The starting design is a 93-residue minibinder that meets its target, a host attachment protein from Alphaproteobacteria, with one helix and several strands.

Target sequence: MKIYGNCLVLVADGERARLFEERRRAGPLAEVSSQLGDLSPSGPMSSRHSGRVFDRFGHGSHTTGGPGPREKRERAFIKRLAERIDAIAASGDFDELVVMAPPHALGQLRQAFKAGTARRLTAAEPHNRLDCLPEEIAAVLRDLRLRSDATD

Starting design: MLVIRADTPRAALEVYERLADRMDQLGGGANNLGLANDSYLAWLEEGDSLDAEIVVRKGRVVLYVRIRDDDGRFSVDDARELARALARRAANQ

Co-folded model of the target and the binder:
């Protein structure tokens, strides 16, 4: 049975994402990360590069000391993530979006979202919550809303 | 109707959550409504019977109502309108 007025909670950083659905307001979250699909650029990030090179990621593959390949992969990942959320928004499958991500990733997501998604964004948590249990993510969501409610 | 004024908004949210959690047991339809700070409508409709429950929270205030009608005189749309009235009342507490 469908519950109307769902909220999606996107939990992400520059490399990973999890997606949760709040079917009942202030209720438990269900992980629906499968709706994000495959966000890899052209295959798994680890495929065909040596696992050994991850310990010095970026150093041997470019001519500068800067964070070239990692940052490019992160920007590509964020762009694909935003496009997937935009597609879900365009289908009308949720009414509210909340994002939990470190400040840099959060800023990139805000810039990448289309207007339909941006209108649904009601709150953001500028921290990496990828290692949290669903119930811990639900608690963060409740705290965000209580803080927002205090201006009423 | 049940009117609860909690000591804090967090305490009111806890009351809201317990009521809303029980309302899922109706097993019919539900709607998050988008009213007040938190709101939830759940119902079970079978033939001419409607069993509906509404909970809304604004700040420290929680309002809860249950309606049972077996005569086909009270609809889900009527429940939505009642929820709007509850949200207005909660805002005036």
């Amino acid at each position: 049975m469908k519950i109307y007025g769902n909220c999606l909670v996107l939990v992400a950083d520059g490399e990973r994402a999890r997606l949760f659905e709040e079917r009942r307001r202030a209720g438990p979250l269900a992980e629906v990360s499968s709706q994000l699909g495959d966000l890899s650029p052209s295959g798994p990030m680890s495929s065909r590069h040596s696992g050994r090179v991850f310990d010095r990621f970026g150093h041997g593959s470019h001519t500068t000391g800067g964070p070239g390949p990692r940052e490019k992969r992160e920007r590509a990942f964020i762009k694909r993530l935003a496009e997937r959320i935009d597609a879900i928004a365009a289908s009308g499958d949720f009414d509210e979006l909340v994002v939990m991500a470190p400040p840099h990733a959060l800023g990139q997501l805000r810039q990448a979202f289309k207007a339909g998604t941006a209108r649904r964004l009601t709150a953001a948590e500028p921290h990496n919550r990828l290692d949290c249990l669903p119930e811990e993510i639900a608690a963060v969501l409740r705290d965000l809303r209580l803080r927002s409610d205090a201006t009423d | 109707m049940l009117v609860i004024r909690a000591d804090t908004p967090r305490a009111a949210l806890e009351v809201y959550e317990r009521l809303a959690d029980r309302m899922d047991q109706l097993g019919g339809g539900a709607n998050n409504l988008g009213l007040a700070n938190d709101s939830y409508l759940a119902w079970l409709e079978e033939g001419d019977s409607l069993d509906a429950e509404i909970v809304v929270r604004k700040g420290r205030v929680v309002l809860y109502v249950r309606i049972r009608d077996d005569d086909g005189r009270f609809s889900v749309d009527d429940a939505r309108e009642l929820a709007r009235a509850l949200a207005r009342r909660a805002a005036n507490q």

The binder's first helix lies against target R142, D143 and L146 and extends to the target loop at R24–A26. Its second strand pairs with the backbone at target Y4, while its third and fourth reach toward target R24, R25, D149 and D152. All structures and outcomes here are computed, not measured. Swaps are always in the binder, and each step is compared with the running best, initially this design.

We begin with D38R. Binder D38, on the third strand, forms a salt bridge with target R25 and sits near the like-charged target D149. Under D38R, predicted affinity moves sharply downward. No reliable pose emerges, probably because an attraction to that arginine becomes a repulsion.

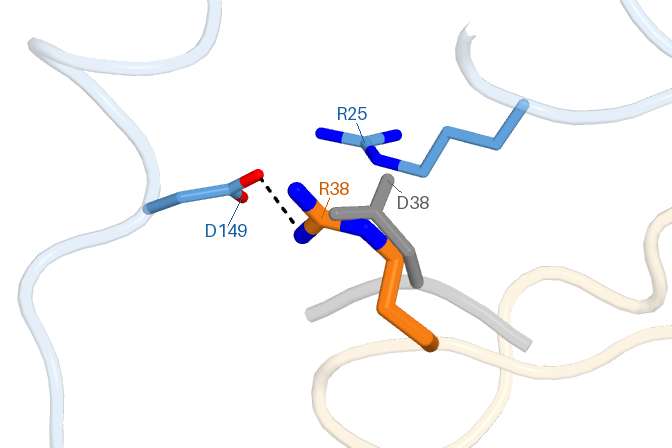
D38R near target R25 and D149, with the old side chain gray, the new one orange and target residues blue. Each close-up shows one of several predicted models, with close polar atoms joined by dashes; a bond that most other predictions lack is treated as absent in the text.

The next step combines N32E and E81D. Binder N32, on the second strand, hydrogen-bonds to the backbone of target Y4, G5, R23 and R25; E81, on the second helix, has no steady target contact. With both in place, the binder is predicted to underperform the running best badly. Its placement becomes uncertain. The swaps are not separated, but N32E is the likelier cause, since glutamate lacks asparagine's side-chain hydrogen-bond donor.

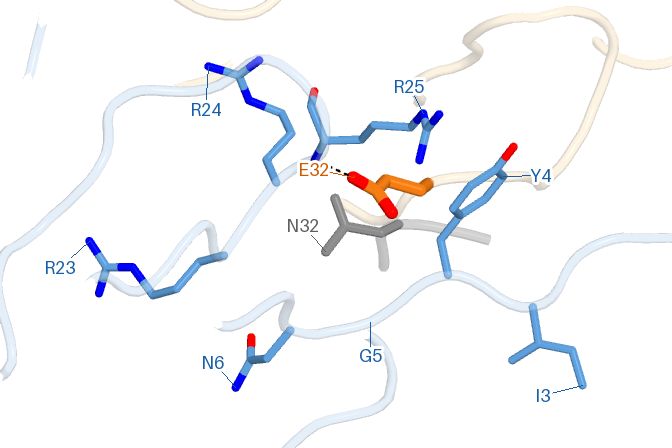
N32E among target Y4, G5, R23, R24 and R25.

N32Y changes that backbone-binding asparagine alone. Applied to this binder, it yields a far looser predicted binder, without a dependable pose. Together with the glutamate result, this suggests a site that needs a compact amide.

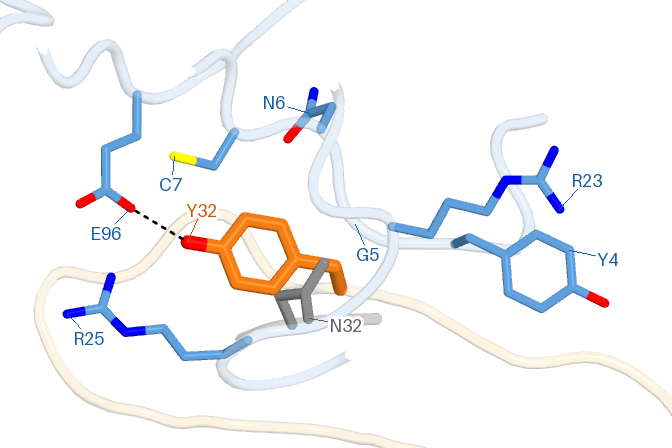
N32Y near target Y4, G5, R23 and R25.

D38E lengthens the acid that pairs with target R25. The thing to know about this swap is that it weakens the modelled interaction. E38 still touches that arginine and stays near target D149, but the salt bridge is gone. Binder Y16 also loses target R25 and A26, and binder A30 loses target I3. Reach apparently matters as well as charge.

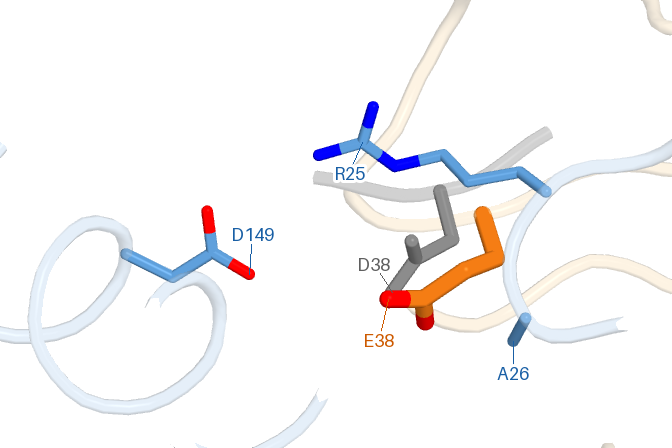
D38E beside target R25, A26 and D149.

Now take N31I with R57Y. Binder N31 rests against target Y4, and R57, on the fourth strand, makes a salt bridge with target D149. Under this pair, predicted affinity falls steeply. The complex cannot be modelled with confidence. Losing the bridge is a plausible cause, though either swap could contribute.

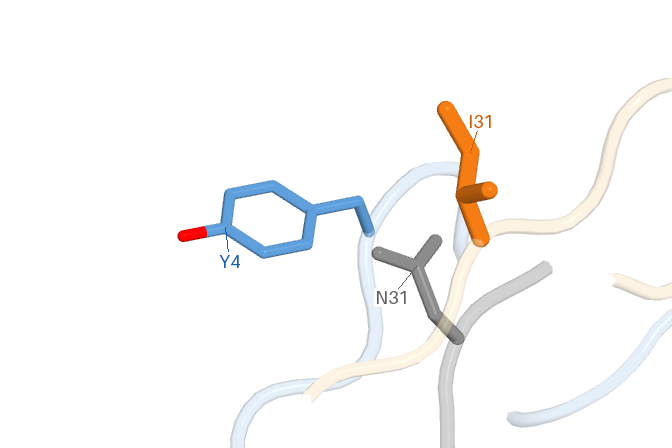
N31I beside target Y4.

N37Y replaces a third-strand asparagine that hydrogen-bonds to target D149 and, through a backbone contact, to target R25. With it in place, the binder falls far short of the running best in the prediction. Y37 only grazes target R25 and D152, so the ring seems unable to reproduce the amide's bonding geometry.

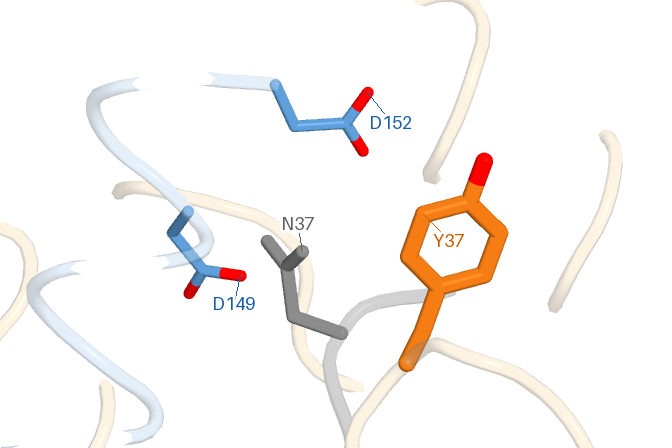
N37Y near target D149 and D152.

D38T puts a small neutral residue in place of the aspartate paired with target R25. It yields a much looser binder in the model. T38 touches the arginine without a salt bridge, and binder N37 loses its bonds to target R25 and D149, although binder Y16 gains one to the target R25 backbone. The aspartate may help hold its neighbor in position.

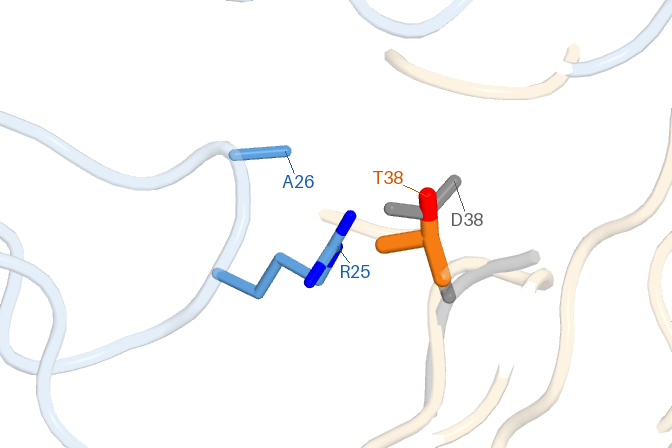
D38T beside target R25 and A26.

N31K changes the asparagine resting on target Y4, this time alone. The swap leaves the predicted interaction about where it was. K31 keeps the tyrosine contact, while binder E17 loses its packing against target R142. Position 31 apparently does not require an amide, but the swap is not kept.

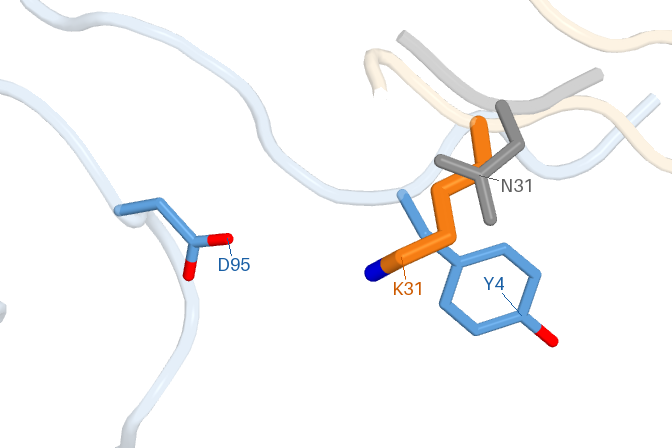
N31K near target Y4 and D95.

E17A shortens a first-helix glutamate that touches target A26 and forms a salt bridge with target R142. Under E17A, predicted affinity moves upward. A17 merely brushes target A26, so the contacts do not explain the gain. Alanine favors helices, and an exposed salt bridge may barely repay the cost of shedding water, but these are only possibilities. E17A joins the running best.

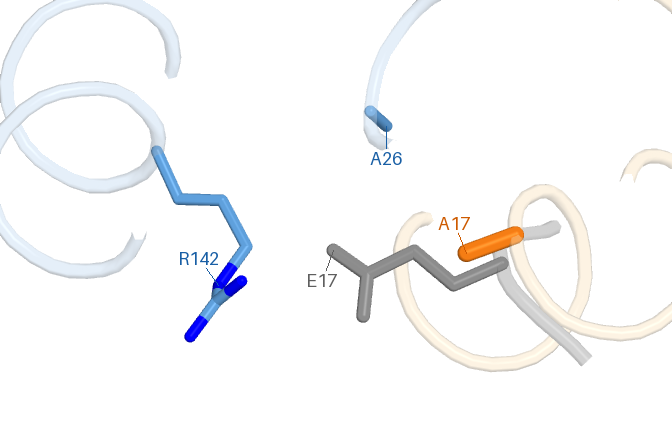
E17A near target A26 and R142.

D24E comes together with E46R. Binder D24 touches target M1 and forms a salt bridge with target R24; E46, on the third strand, has no steady target contact. With both in place, the binder roughly matches the running best in predicted binding. E24 keeps the bridge but leaves target M1, and R46 stays clear of the interface. Binder Y16 gains a bond to the target R25 backbone, while binder A20 loses target R24 and binder A30 loses target M1 and K2. Either acid seems to serve at position 24. Neither swap is retained.

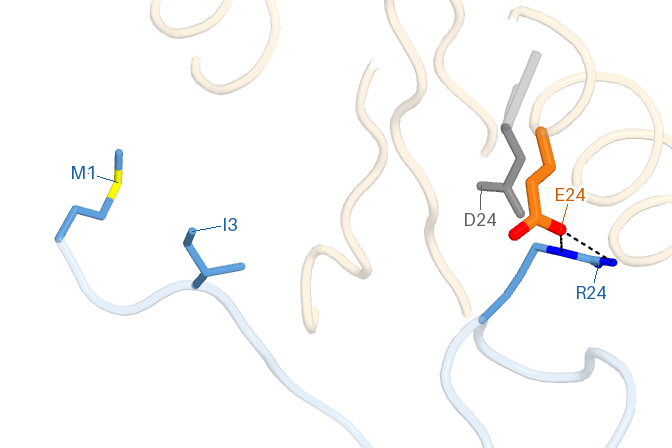
D24E near target M1, I3 and R24.

Next come P9M and D21Y, both on the first helix. Binder P9 scarcely reaches target L146, and D21 forms a salt bridge with target R24. Together, the swaps yield a tighter predicted binder. M9 nestles against target D149 and A150, and Y21 lies against target R24 without the bridge; binder A30 loses its touch on target M1. Added packing from the larger side chains may explain the gain, though neither can be credited alone. Both are carried forward with E17A.

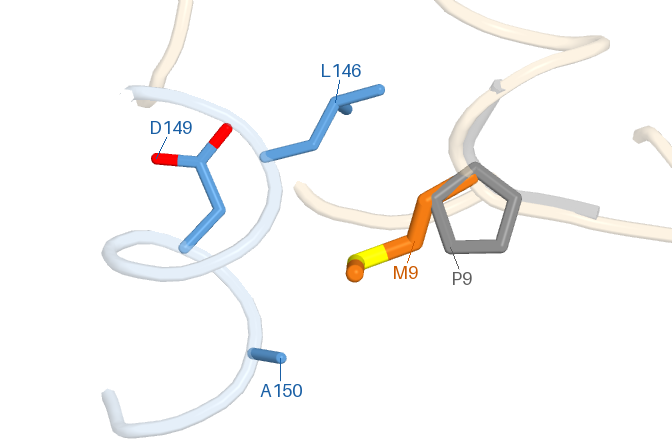
P9M against target L146, D149 and A150.

N37A removes the amide from the residue linking target R25 and D149. The thing to know here is that the predicted interaction weakens greatly. A37 makes only glancing contact with target R25. Binder R10 loses its packing against target L146 and binder Y16 loses target R25, although binder K58 gains a salt bridge with target D149 and binder D38 no longer sits near that acid. Since both a larger and a smaller residue fare poorly, asparagine's hydrogen bonding probably matters.

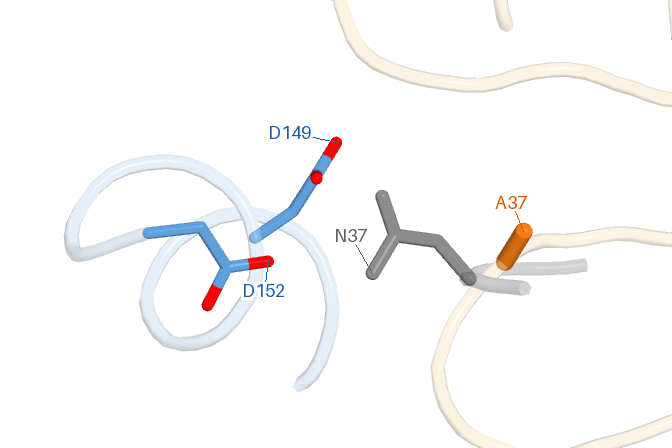
N37A near target D149 and D152.

Consider R10K with G27D. Binder R10 pairs with target D143 and lies against target L146, while G27, in a loop, just brushes target M1. Under these swaps, predicted affinity drops far below the running best. No trustworthy pose is found. Lysine may not reproduce arginine's reach, or the loop may need glycine's flexibility; the step cannot distinguish these.

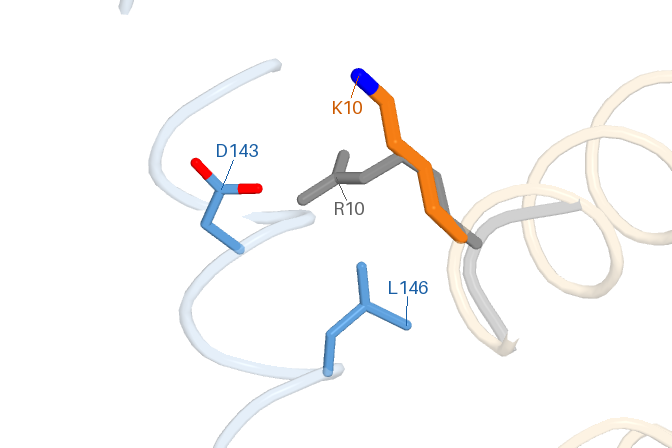
R10K near target D143 and L146.

D38S and R57L replace the binder's charged partners for target R25 and D149, respectively. With both in place, the binder is expected to underperform the running best by a wide margin. It has no well-defined position on the target. Neutral side chains cannot supply those salt bridges, which fits the earlier results at position 38, but each swap's share is unknown.

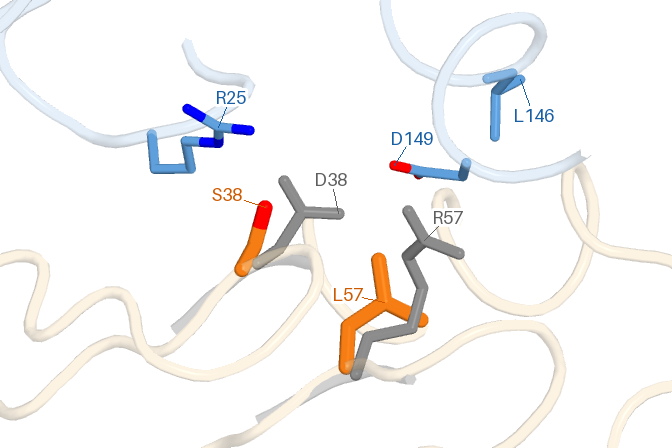
D38S and R57L, laid onto the earlier design's pose, near target R25, L146 and D149.

A30M enlarges a second-strand alanine that touches target I3 and pairs with the backbone of target K2 and Y4. It yields a looser binder in the prediction. M30 lies against target Y4, whose backbone now bonds to binder G29 and N31 instead of A30 and N32. Binder D24 loses target M1, and binder Y16 gains a bond to the target R25 backbone. The extra bulk appears to shift the strand pairing out of register.

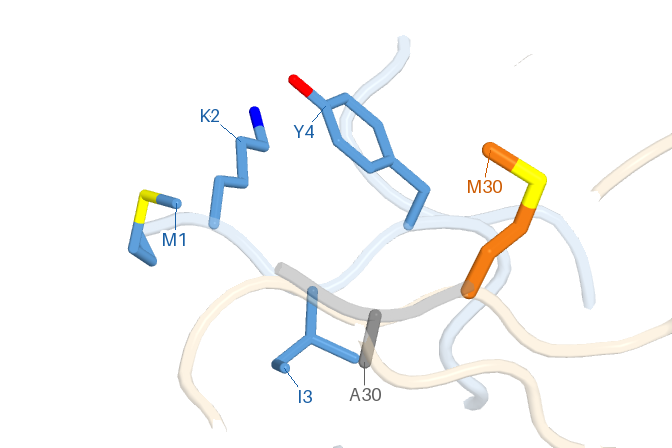
A30M beside target M1, K2, I3 and Y4.

R57A removes the arginine paired with target D149 and changes nothing else. This swap severely weakens the predicted interaction, and the pose becomes unreliable. The isolated result suggests that the arginine is an anchor, and that its loss could account for the earlier pairs containing R57Y and R57L.

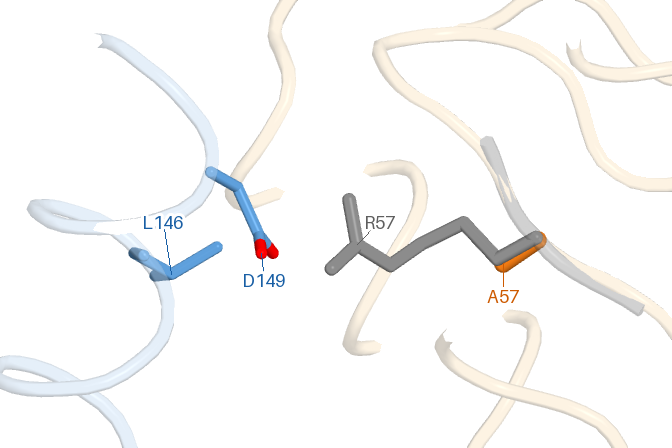
R57A, laid onto the earlier design's pose, near target L146 and D149.

G29Y is combined with R57L. Binder G29, on the second strand, lightly touches target M1 and K2, and R57 supplies the bridge to target D149. Under this pair, predicted affinity moves far downward. Again no convincing pose forms. Losing the arginine may be enough, so we learn little about tyrosine at position 29.

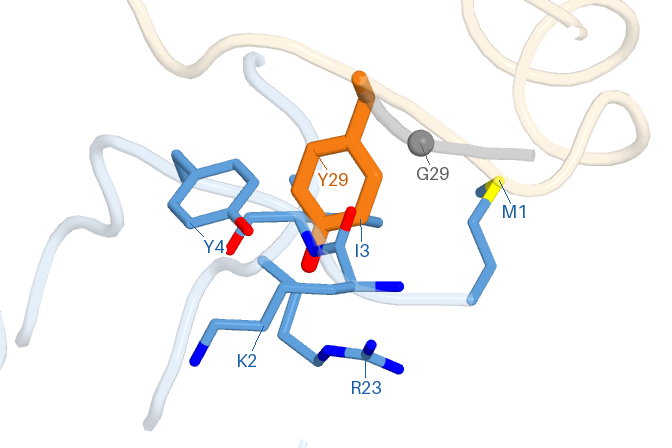
G29Y, laid onto the earlier design's pose, near target M1, K2, I3, Y4 and R23.

The best design overall carries P9M, E17A and D21Y. It is predicted to bind better than the start, with a confidently modelled interface.

Final design: MLVIRADTMRAALEVYARLAYRMDQLGGGANNLGLANDSYLAWLEEGDSLDAEIVVRKGRVVLYVRIRDDDGRFSVDDARELARALARRAANQ

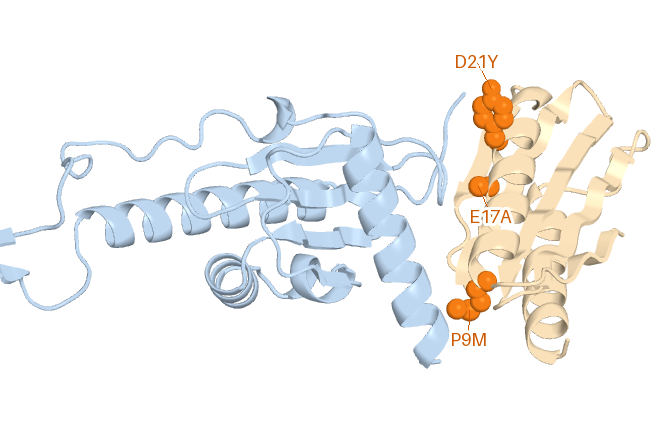
The whole final complex, with the target pale blue, the binder pale orange and the side chains that differ from the start as orange spheres.

For this target, the predictions favor a precise polar core: binder N32 against the target backbone at Y4, G5, R23 and R25, binder N37 linking target R25 and D149, a short acid at position 38 for target R25, and arginine at position 57 for target D149. They favor small alanine at position 30, where the strands pair. Arginine at 10 and glycine at 27 are safest kept, though they were changed only together.

There is more freedom elsewhere. Position 31 accepts lysine, position 24 appears to accept either acid, and the helix does better in the predictions with alanine at 17 and with methionine at 9 and tyrosine at 21 as a pair. Salt bridges are therefore not equally valuable, since those at binder positions 17 and 21 can go. The predictions argue against replacing the amides at 32 and 37, altering the length or charge at 38, removing the arginine at 57, or adding bulk at 30.